Replacements at the arginine-rich face of an RNA 2',3'-cyclic phosphodiesterase

The target is RNA 2',3'-cyclic phosphodiesterase from an uncultured Gammaproteobacteria bacterium, and the binder is a minibinder of 72 residues. The site poses a mixed chemical problem. Much of it is positively charged: R77, R79, R118, R119, K122 and K135 all lie within it. Among these charges sit the aromatic residues Y80, W81 and W88, a loop made of P82, G83 and P84, and a small nonpolar patch at A133 and A134 beside H136. A binder therefore has to answer positive charge and cover greasy surface at close quarters, often with neighboring side chains. Both the structures and the direction of every change in binding come from computation, and no measurement has confirmed them.

Target sequence: MPRRLFVALWPDAKVRHELTMLQARPEIRAADGRTVPAKNIHMTFRFLGDVEASQQGALEARLAEFVFEPVTLTLDRVRYWPGPGILWLGPRKTPRALSVAVQRLSNQLRALGYRADRRGFKAHVTLARDARAAKHFVFSPVTWHAETMVLAASERLPEGARYTVLV

Starting binder sequence: MKVKKEKLPDGRYRLTAPVDPDAVYELEIHYADGDIATWRLSKKELKKFMGSTLPPEFAEEIKRATLRLLSR

Here is the predicted structure of the unmutated complex.
């Protein structure tokens, strides 16, 4: 049975809490979107799509051996993607170490037969979906010492997405 | 191709471009503060992007935007 898999950075409890405090700001709430539940907040490195059960073991094994060197992210820009209505938080500039890690991951995934993601990489954390654009506001940047890269499965439920960390 | 900002009677803006609705495009947004974001839009996402409107403050945040055809 195939599962929808993705590789992501997973925030620790402190960073996760700071992100929920940002989602609660009046400017974000006024955008009238569906905020991402605290348990689901993450930064995607690579979406893999539907992965057959026969391939999942090889992915898990490869990612368990992948050395992710910690990267410090300064998340200081709230932006909006018109169309799907996504409010997102990102760094003004993507750290070089993060870009290198994404490229190294892409190389490992290519060895397993996964071609480069056509969508490219943009460092971002989704705060809300189906939202209107938020007005600009001043906020304290969220500093995230990212140490944890995971392989996760996405399951669509009536109440929203459920993510399960596999590695 | 250049994405145009069309001001509407109610003060909101619509983003327009002569797109092929069955094609895949890369959207590149240049923000007023110099940040640049690129996104590959699926056909579904392209439809939502072209059908939405923006309040003026967000439209001002977008310095310019372009679409580049990737495939049909």
């Amino acid at each position: 049975m195939p599962r929808r898999l993705f590789v992501a950075l997973w925030p620790d409890a402190k960073v996760r809490h700071e992100l929920t405090m940002l989602q609660a700001r009046p400017e974000i709430r006024a955008a009238d979107g569906r905020t991402v539940p605290a348990k689901n907040i993450h930064m995607t490195f690579r979406f893999l799509g539907d992965v057959e059960a026969s391939q999942q073991g090889a992915l898990e094994a490869r990612l368990a051996e992948f050395v992710f060197e910690p990267v410090t992210l300064t998340l200081d820009r709230v932006r909006y993607w018109p169309g799907p209505g996504i409010l997102w938080l990102g760094p003004r500039k993507t750290p070089r170490a993060l870009s290198v890690a994404v490229q190294r991951l892409s190389n490992q995934l290519r060895a397993l037969g996964y071609r480069a993601d056509r969508r490219g990489f943009k460092a971002h954390v989704t705060l809300a979906r189906d939202a209107r654009a938020a007005k600009h506001f001043v906020f304290s940047p969220v500093t995230w010492h990212a140490e944890t890269m995971v392989l996760a499965a996405s399951e669509r439920l009536p109440e929203g997405a459920r993510y399960t960390v596999l590695v | 191709m250049k994405v145009k900002k069309e001001k509407l009677p109610d003060g909101r803006y619509r983003l327009t471009a002569p797109v092929d609705p069955d094609a895949v495009y890369e959207l590149e947004i240049h923000y007023a503060d110099g940040d640049i974001a690129t996104w590959r839009l699926s056909k579904k996402e392209l439809k939502k992007f072209m059908g939405s409107t923006l309040p003026p403050e967000f439209a001002e945040e977008i310095k310019r935007a372009t679409l580049r055809l990737l495939s049909r």

In the starting design, the binder's D33, D35, E45 and E61 form salt bridges with target arginines, and D35 also pairs with K122. F49, L54 and F58 cover the target's Y80 and P82, while W39 lies against W81. This design is the first running best, and each step below is compared with the running best at that point.

Step 1 combines three replacements on strand 4: D35N, A37G and R40K. In the running best, D35 forms salt bridges with the target's R79 and K122, A37 makes slight contact with W88 and K122, and R40 hydrogen-bonds to the backbone of R118 while resting against R118 and R119. The predicted effect of the set is negative, so the starting design stays. The variant has no reliably modelled interface. Losing the negative charge of D35 opposite two positive residues is a likely contributor, but the three replacements cannot be separated.

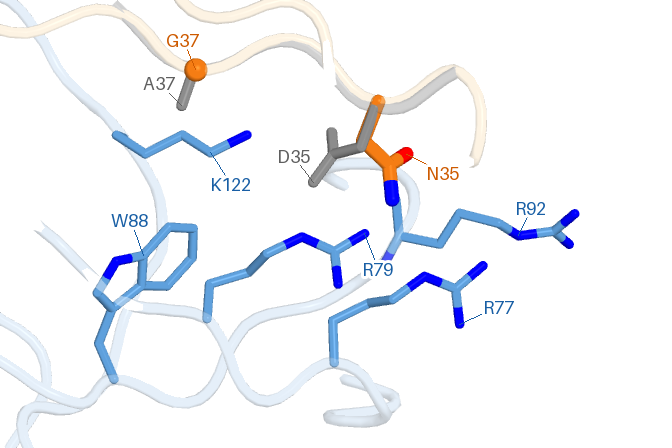
D35N and A37G laid onto the earlier design's pose, with the old side chains gray, the new ones orange and the target's R77, R79, W88, R92 and K122 blue. Each close-up shows one of several predicted models, with close polar atoms joined by dashes; only those that persist from model to model count as bonds in the text.

Step 2 joins Y31F on strand 3 with E57R and F58L on helix 2. Y31 lies against the target's R79, E57 against K135, and F58 against Y80, P82 and A133. Together these replacements are predicted to be harmful, and none is kept. No trustworthy contacts can be read for the new side chains. E57R places a positive charge near the positive K135, which probably does not help, though the share of each replacement is unknown.

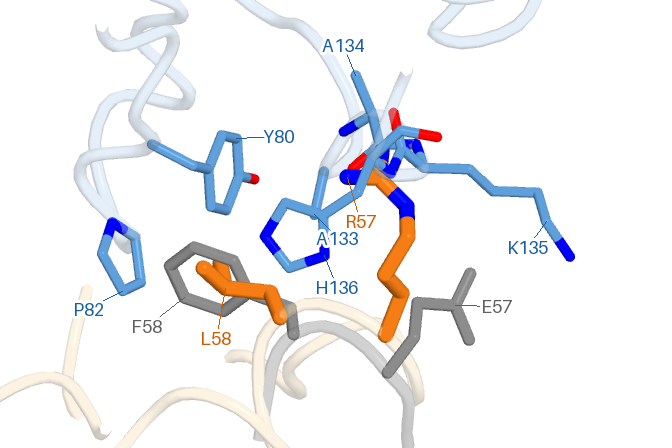
F58L and E57R laid onto the earlier design's pose, with the target's Y80, P82, A133, A134, K135 and H136.

Step 3 is a single replacement on helix 1, E45K. The glutamate forms a salt bridge with the target's R119. The lysine is expected to reduce affinity, and the running best is unchanged. Its contacts are not resolved with confidence, but the likely reason is simple: a positive side chain now faces an arginine where a negative one did before.

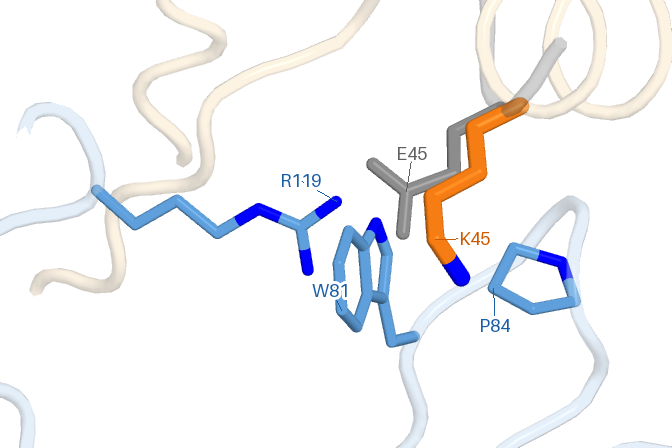
E45K laid onto the earlier design's pose, with the target's W81, P84 and R119.

Step 4 moves further along helix 1 with F49N. F49 covers the target's P82 with its aromatic ring. The predicted effect is negative, and F49 remains in place. The model does not settle on an interface for the variant. Asparagine is smaller and polar, so it probably covers the proline less well.

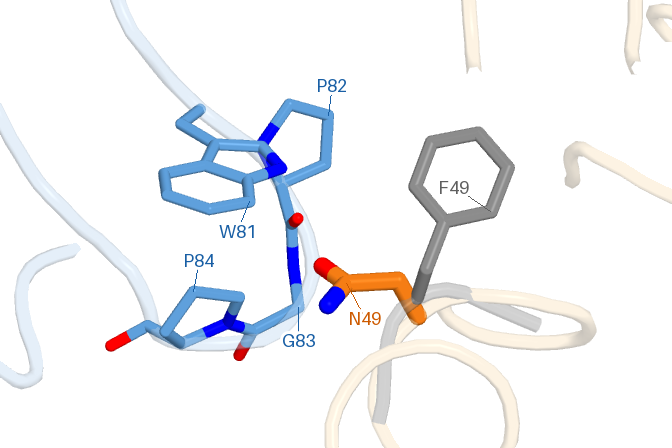
F49N laid onto the earlier design's pose, with the target's W81, P82, G83 and P84.

Step 5 turns to the loop after helix 1, with S52D. The serine has only marginal contact with the target's P82 and G83. This replacement is predicted to be harmless, with no clear gain or loss, and it is not carried forward. D52 gains a hydrogen bond to Y80, but the binder's pose shifts, and R40 loses its contact with R119 while E61 loses its contact with H136. The gain and the losses may roughly cancel.

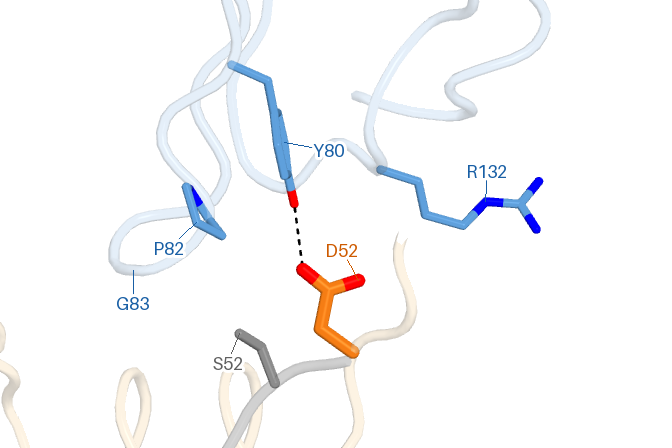
S52D, with the target's Y80, P82, G83 and R132.

Step 6 tests the same loop position with S52M, starting again from the serine and its marginal contact with P82 and G83. Methionine is predicted to be harmful here, and S52 is retained. The new contacts are too uncertain to interpret. A longer, nonpolar side chain may simply fit poorly at this position, but the contacts do not establish that.

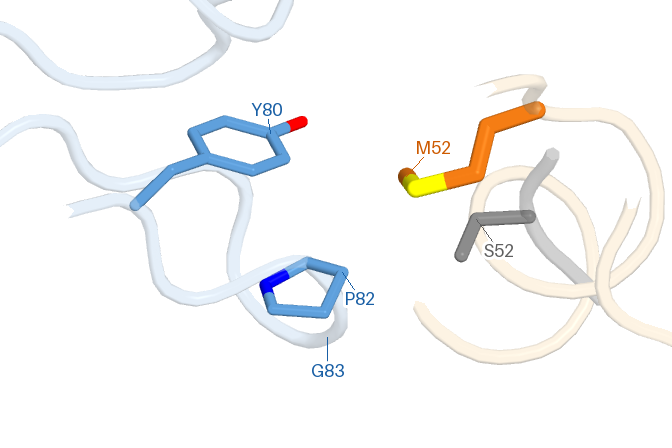
S52M, with the target's Y80, P82 and G83.

Step 7 returns to helix 1 with E45Q, which removes the charge that pairs with the target's R119 but keeps a side chain of similar size. The predicted effect is neutral, and E45 stays in the running best. The variant's interface is not modelled dependably. Taken with E45K, this suggests that a positive charge at position 45 costs more than the mere absence of a negative one.

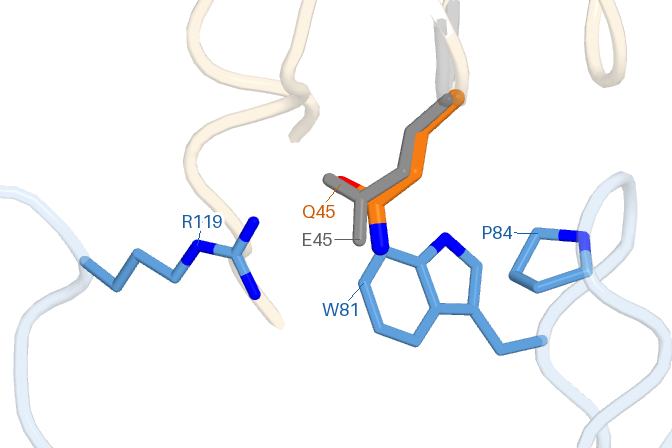
E45Q laid onto the earlier design's pose, with the target's W81, P84 and R119.

Step 8 is I36L on strand 4. The contact listed for I36 is a hydrogen bond from its backbone, not its side chain, to the target's K122. Leucine is expected to leave affinity about where it was, and I36 is kept. Although the variant's contacts are uncertain, the neutral result is consistent with exchanging one nonpolar side chain for another of the same size where the backbone does the work.

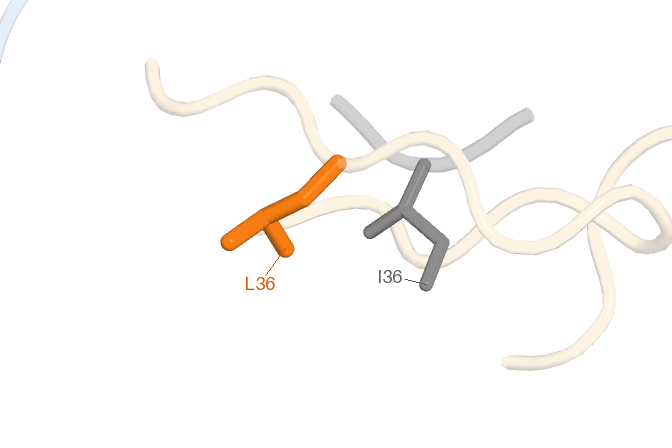
I36L, in a view where no target residue is close enough to be drawn.

Step 9 is W39D, also on strand 4. The tryptophan lies against the target's W81, so this replacement gives up a large aromatic side chain for a small acidic one. It is expected to enhance affinity, and the design carrying D39 becomes the running best. D39 still touches W81 and adds a salt bridge with R119. The new pairing of opposite charges is the probable source of the gain.

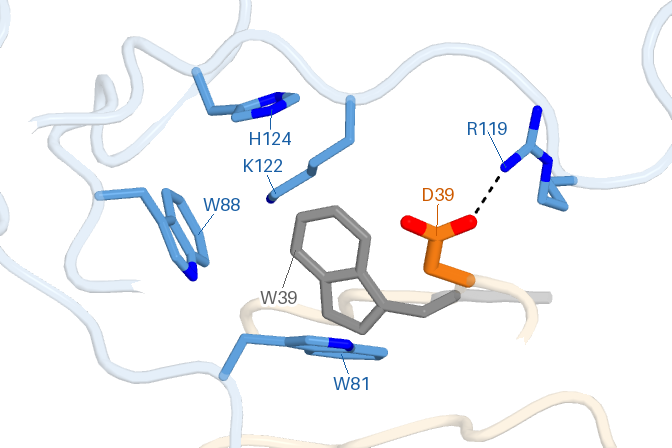
W39D, with the target's W81, W88, R119, K122 and H124.

Step 10 tries L27F on strand 3. L27 also rests against the target's W81, and phenylalanine would put an aromatic ring in its place. The predicted effect is strongly negative, and L27 stays. No dependable contacts are available for F27. The larger ring may not be accommodated in this version of the binder, but the contacts do not explain the size of the loss.

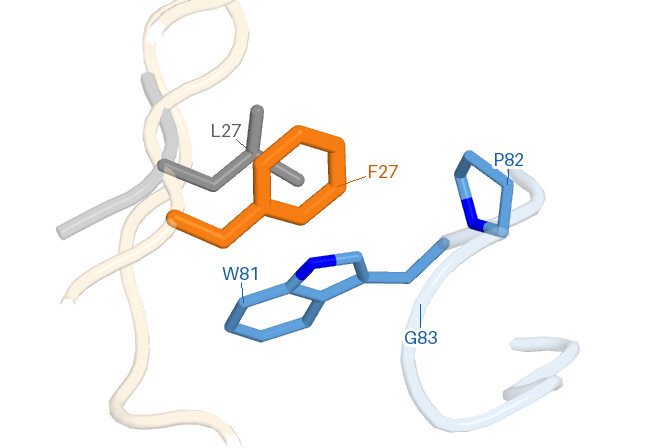
L27F, with the target's W81, P82 and G83.

Step 11 is F58Q on helix 2. In the running best, F58 touches the target's Y80 and A133. Exchanging the aromatic ring for a polar amide is predicted to be helpful, and Q58 is carried forward. Q58 hydrogen-bonds to the backbone of A134 and lies against H136. That hydrogen bond, which phenylalanine's side chain cannot make, plausibly outweighs the lost nonpolar contact.

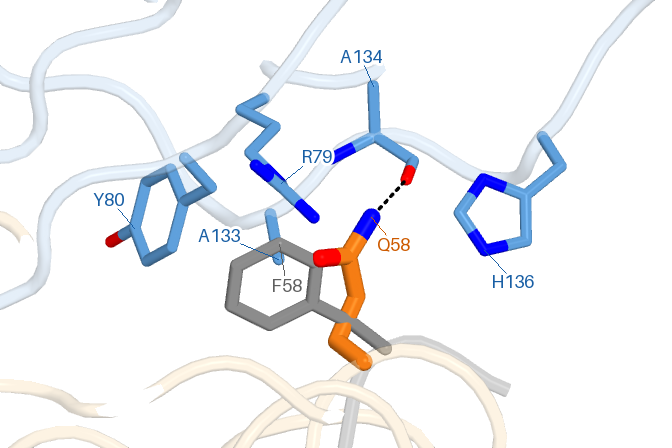
F58Q, with the target's R79, Y80, A133, A134 and H136.

Step 12 is L15K on strand 2, where the leucine covers part of the target's P82. Lysine is predicted to be very harmful, and the running best keeps L15. Its interface cannot be modelled with confidence. A charged side chain is probably a poor substitute for a nonpolar one against a proline.

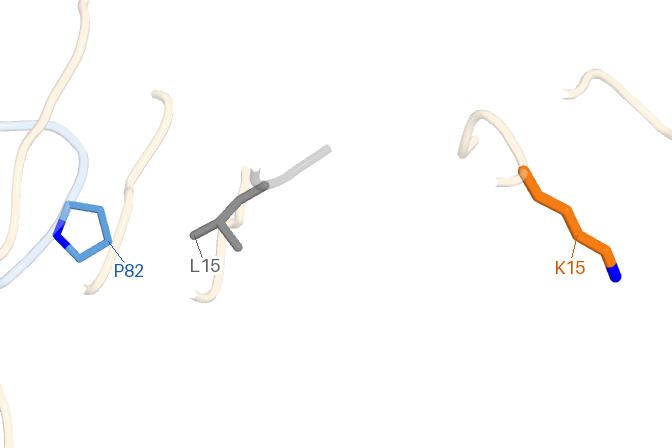
L15K laid onto the earlier design's pose, with the target's P82.

Step 13 makes three replacements at once: E26D on strand 3, A37Y on strand 4 and E61Q on helix 2. E26 forms a salt bridge with the target's R118, A37 touches W81, and E61 both contacts and hydrogen-bonds to H136. The set is expected to reduce affinity by a large margin, so all three original residues remain. The new interface is unresolved. A tyrosine is far bulkier than the alanine it replaces and could disturb the strand, but no single replacement can be blamed.

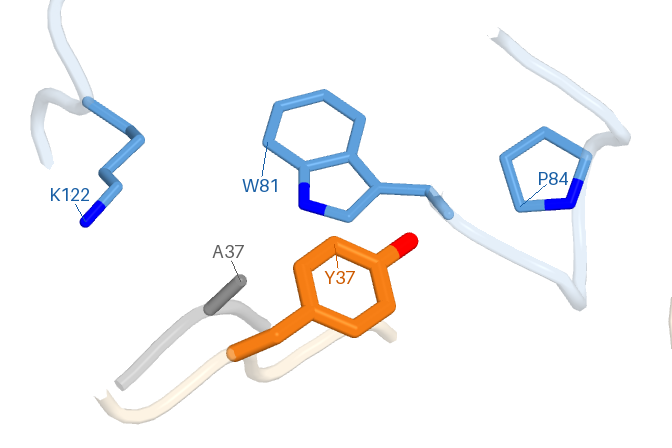
A37Y, with the target's W81, P84 and K122.

Step 14 comes back to helix 1 with E45D. In the current running best, E45 is listed against the target's P84 and no longer in a salt bridge with R119. The shorter acid is predicted to be helpful, and D45 joins the running best. It touches P84 just as glutamate does, so the listed contacts do not account for the improvement.

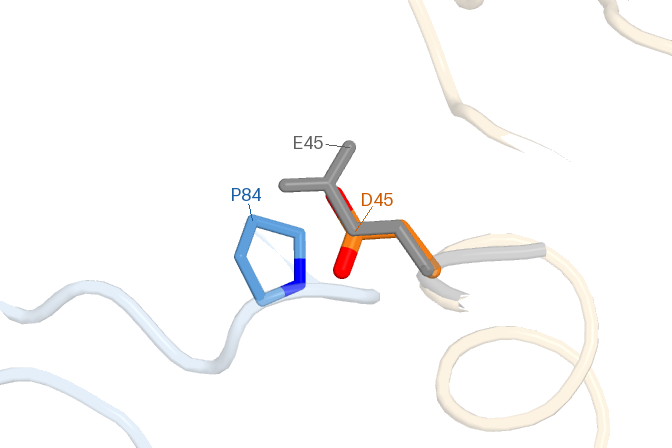
E45D, with the target's P84.

Step 15 isolates position 61 on helix 2 with E61L. The glutamate forms a salt bridge with the target's R79 and a hydrogen bond to H136. The predicted effect is negative and large, and E61 stays. The model gives no firm placement for the leucine's contacts, but a nonpolar side chain can replace neither of those polar interactions, which probably explains much of the loss.

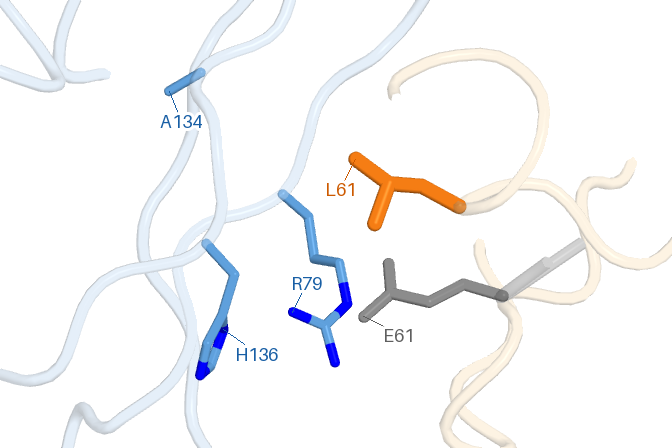
E61L, with the target's R79, A134 and H136.

Step 16 shortens the side chain at position 58 with Q58S. The glutamine's hydrogen bond to the backbone of the target's A134 is the contact at stake. Serine is predicted to be harmful, and Q58 is kept. S58 is left with only faint contact with A133 and A134. Elsewhere, Y31 gains a hydrogen bond to the backbone of Y80 and F49 gains contact with G83, but E26 loses its salt bridge with R118, D35 its salt bridge with R79, and E61 its hydrogen bond to H136. Serine is probably too short to do glutamine's job.

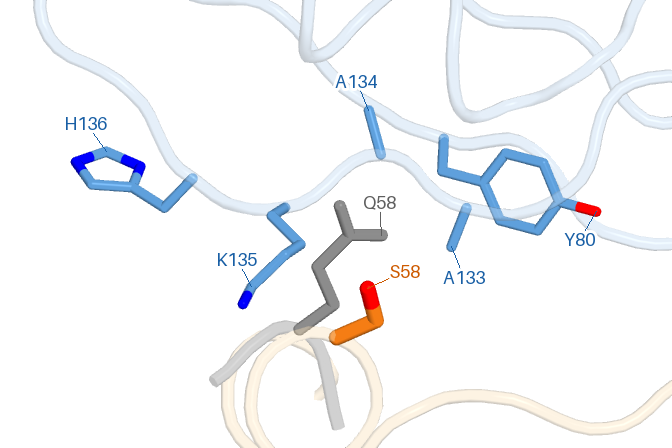
Q58S, with the target's Y80, A133, A134, K135 and H136.

Step 17 is T38K on strand 4. The threonine has slight contact with the target's W81 and R119, and lysine brings a positive charge toward an arginine. Even so, the replacement is expected to enhance affinity, and K38 is carried forward. K38 lies against R119, and D45 gains contact with G83. The longer side chain may offer more contact surface, enough to offset the like charges.

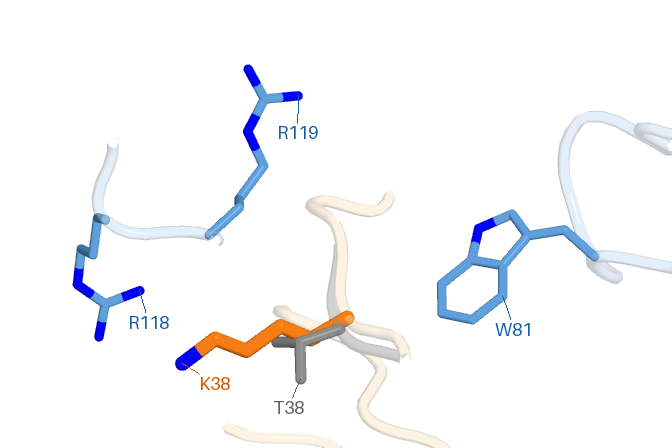
T38K, with the target's W81, R118 and R119.

Step 18 combines E26M and L27F on strand 3 with P55F in the loop before helix 2. E26 forms a salt bridge with the target's R118, L27 touches W81, and P55 touches A133. The predicted effect of the trio is positive, and all three enter the running best. M26 now lies against R119, F27 against W81 and P82, and F55 against A133, A134 and K135. E57 gains a hydrogen bond to the backbone of H136, while I29 loses contact with P82 and D45 with G83. Broader nonpolar contact is a plausible reason, but the credit belongs to the set. L27F alone was predicted to be very harmful in an earlier background, so its effect appears to depend on its surroundings.

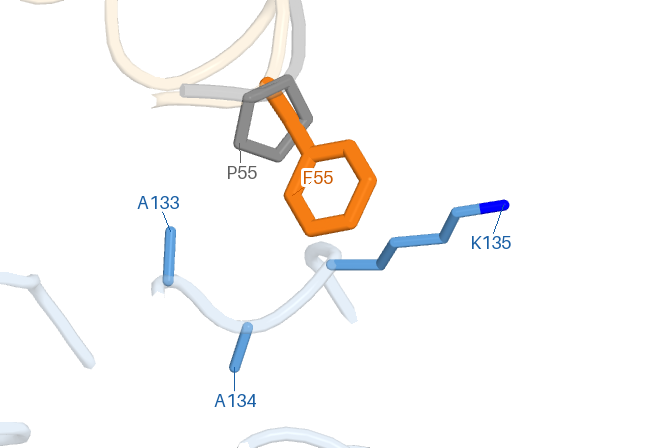
P55F, with the target's A133, A134 and K135.

The design from step 18 is the overall best. It differs from the start by E26M, L27F, T38K, W39D, E45D, P55F and F58Q, and its predicted improvement over the starting design is large.

Final binder sequence: MKVKKEKLPDGRYRLTAPVDPDAVYMFEIHYADGDIAKDRLSKKDLKKFMGSTLFPEQAEEIKRATLRLLSR

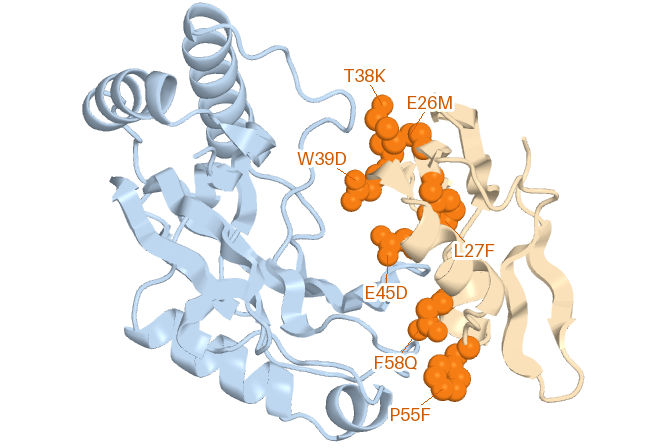
The whole final complex, with the target pale blue, the binder pale orange and the side chains that differ from the start shown as orange spheres.

What this target wants from a binder, as far as the predictions favor anything, is acidic side chains set among its arginines and close nonpolar cover over its proline loop and alanine patch. In the final model, the binder's D33, D35, D39 and E61 form salt bridges with target arginines. The support is clearest at position 39, where aspartate improves on tryptophan, and at position 61, where leucine is very harmful. Position 35 was changed only alongside others, so its importance is likely but not isolated. Position 45 favors aspartate over glutamate, tolerates glutamine and disfavors lysine.

Nonpolar side chains are favored at positions 15 and 49, against P82. Phenylalanines at 27 and 55 belong to a favorable combination, but neither is shown to help by itself. Position 58 favors a polar side chain long enough to reach the backbone of A134: glutamine does better than phenylalanine or serine. Position 36 accepts either isoleucine or leucine, and position 52 tolerates aspartate but not methionine.

The predictions advise against putting lysine at 15 or 45, or removing the acid at 61. They do not rule out every positive charge near the arginines, since lysine at 38 is favorable. Nor do they make every salt bridge essential: the one from E26 to R118 is given up in the final design. Each position is best judged by its own neighbors, and retested when those neighbors change.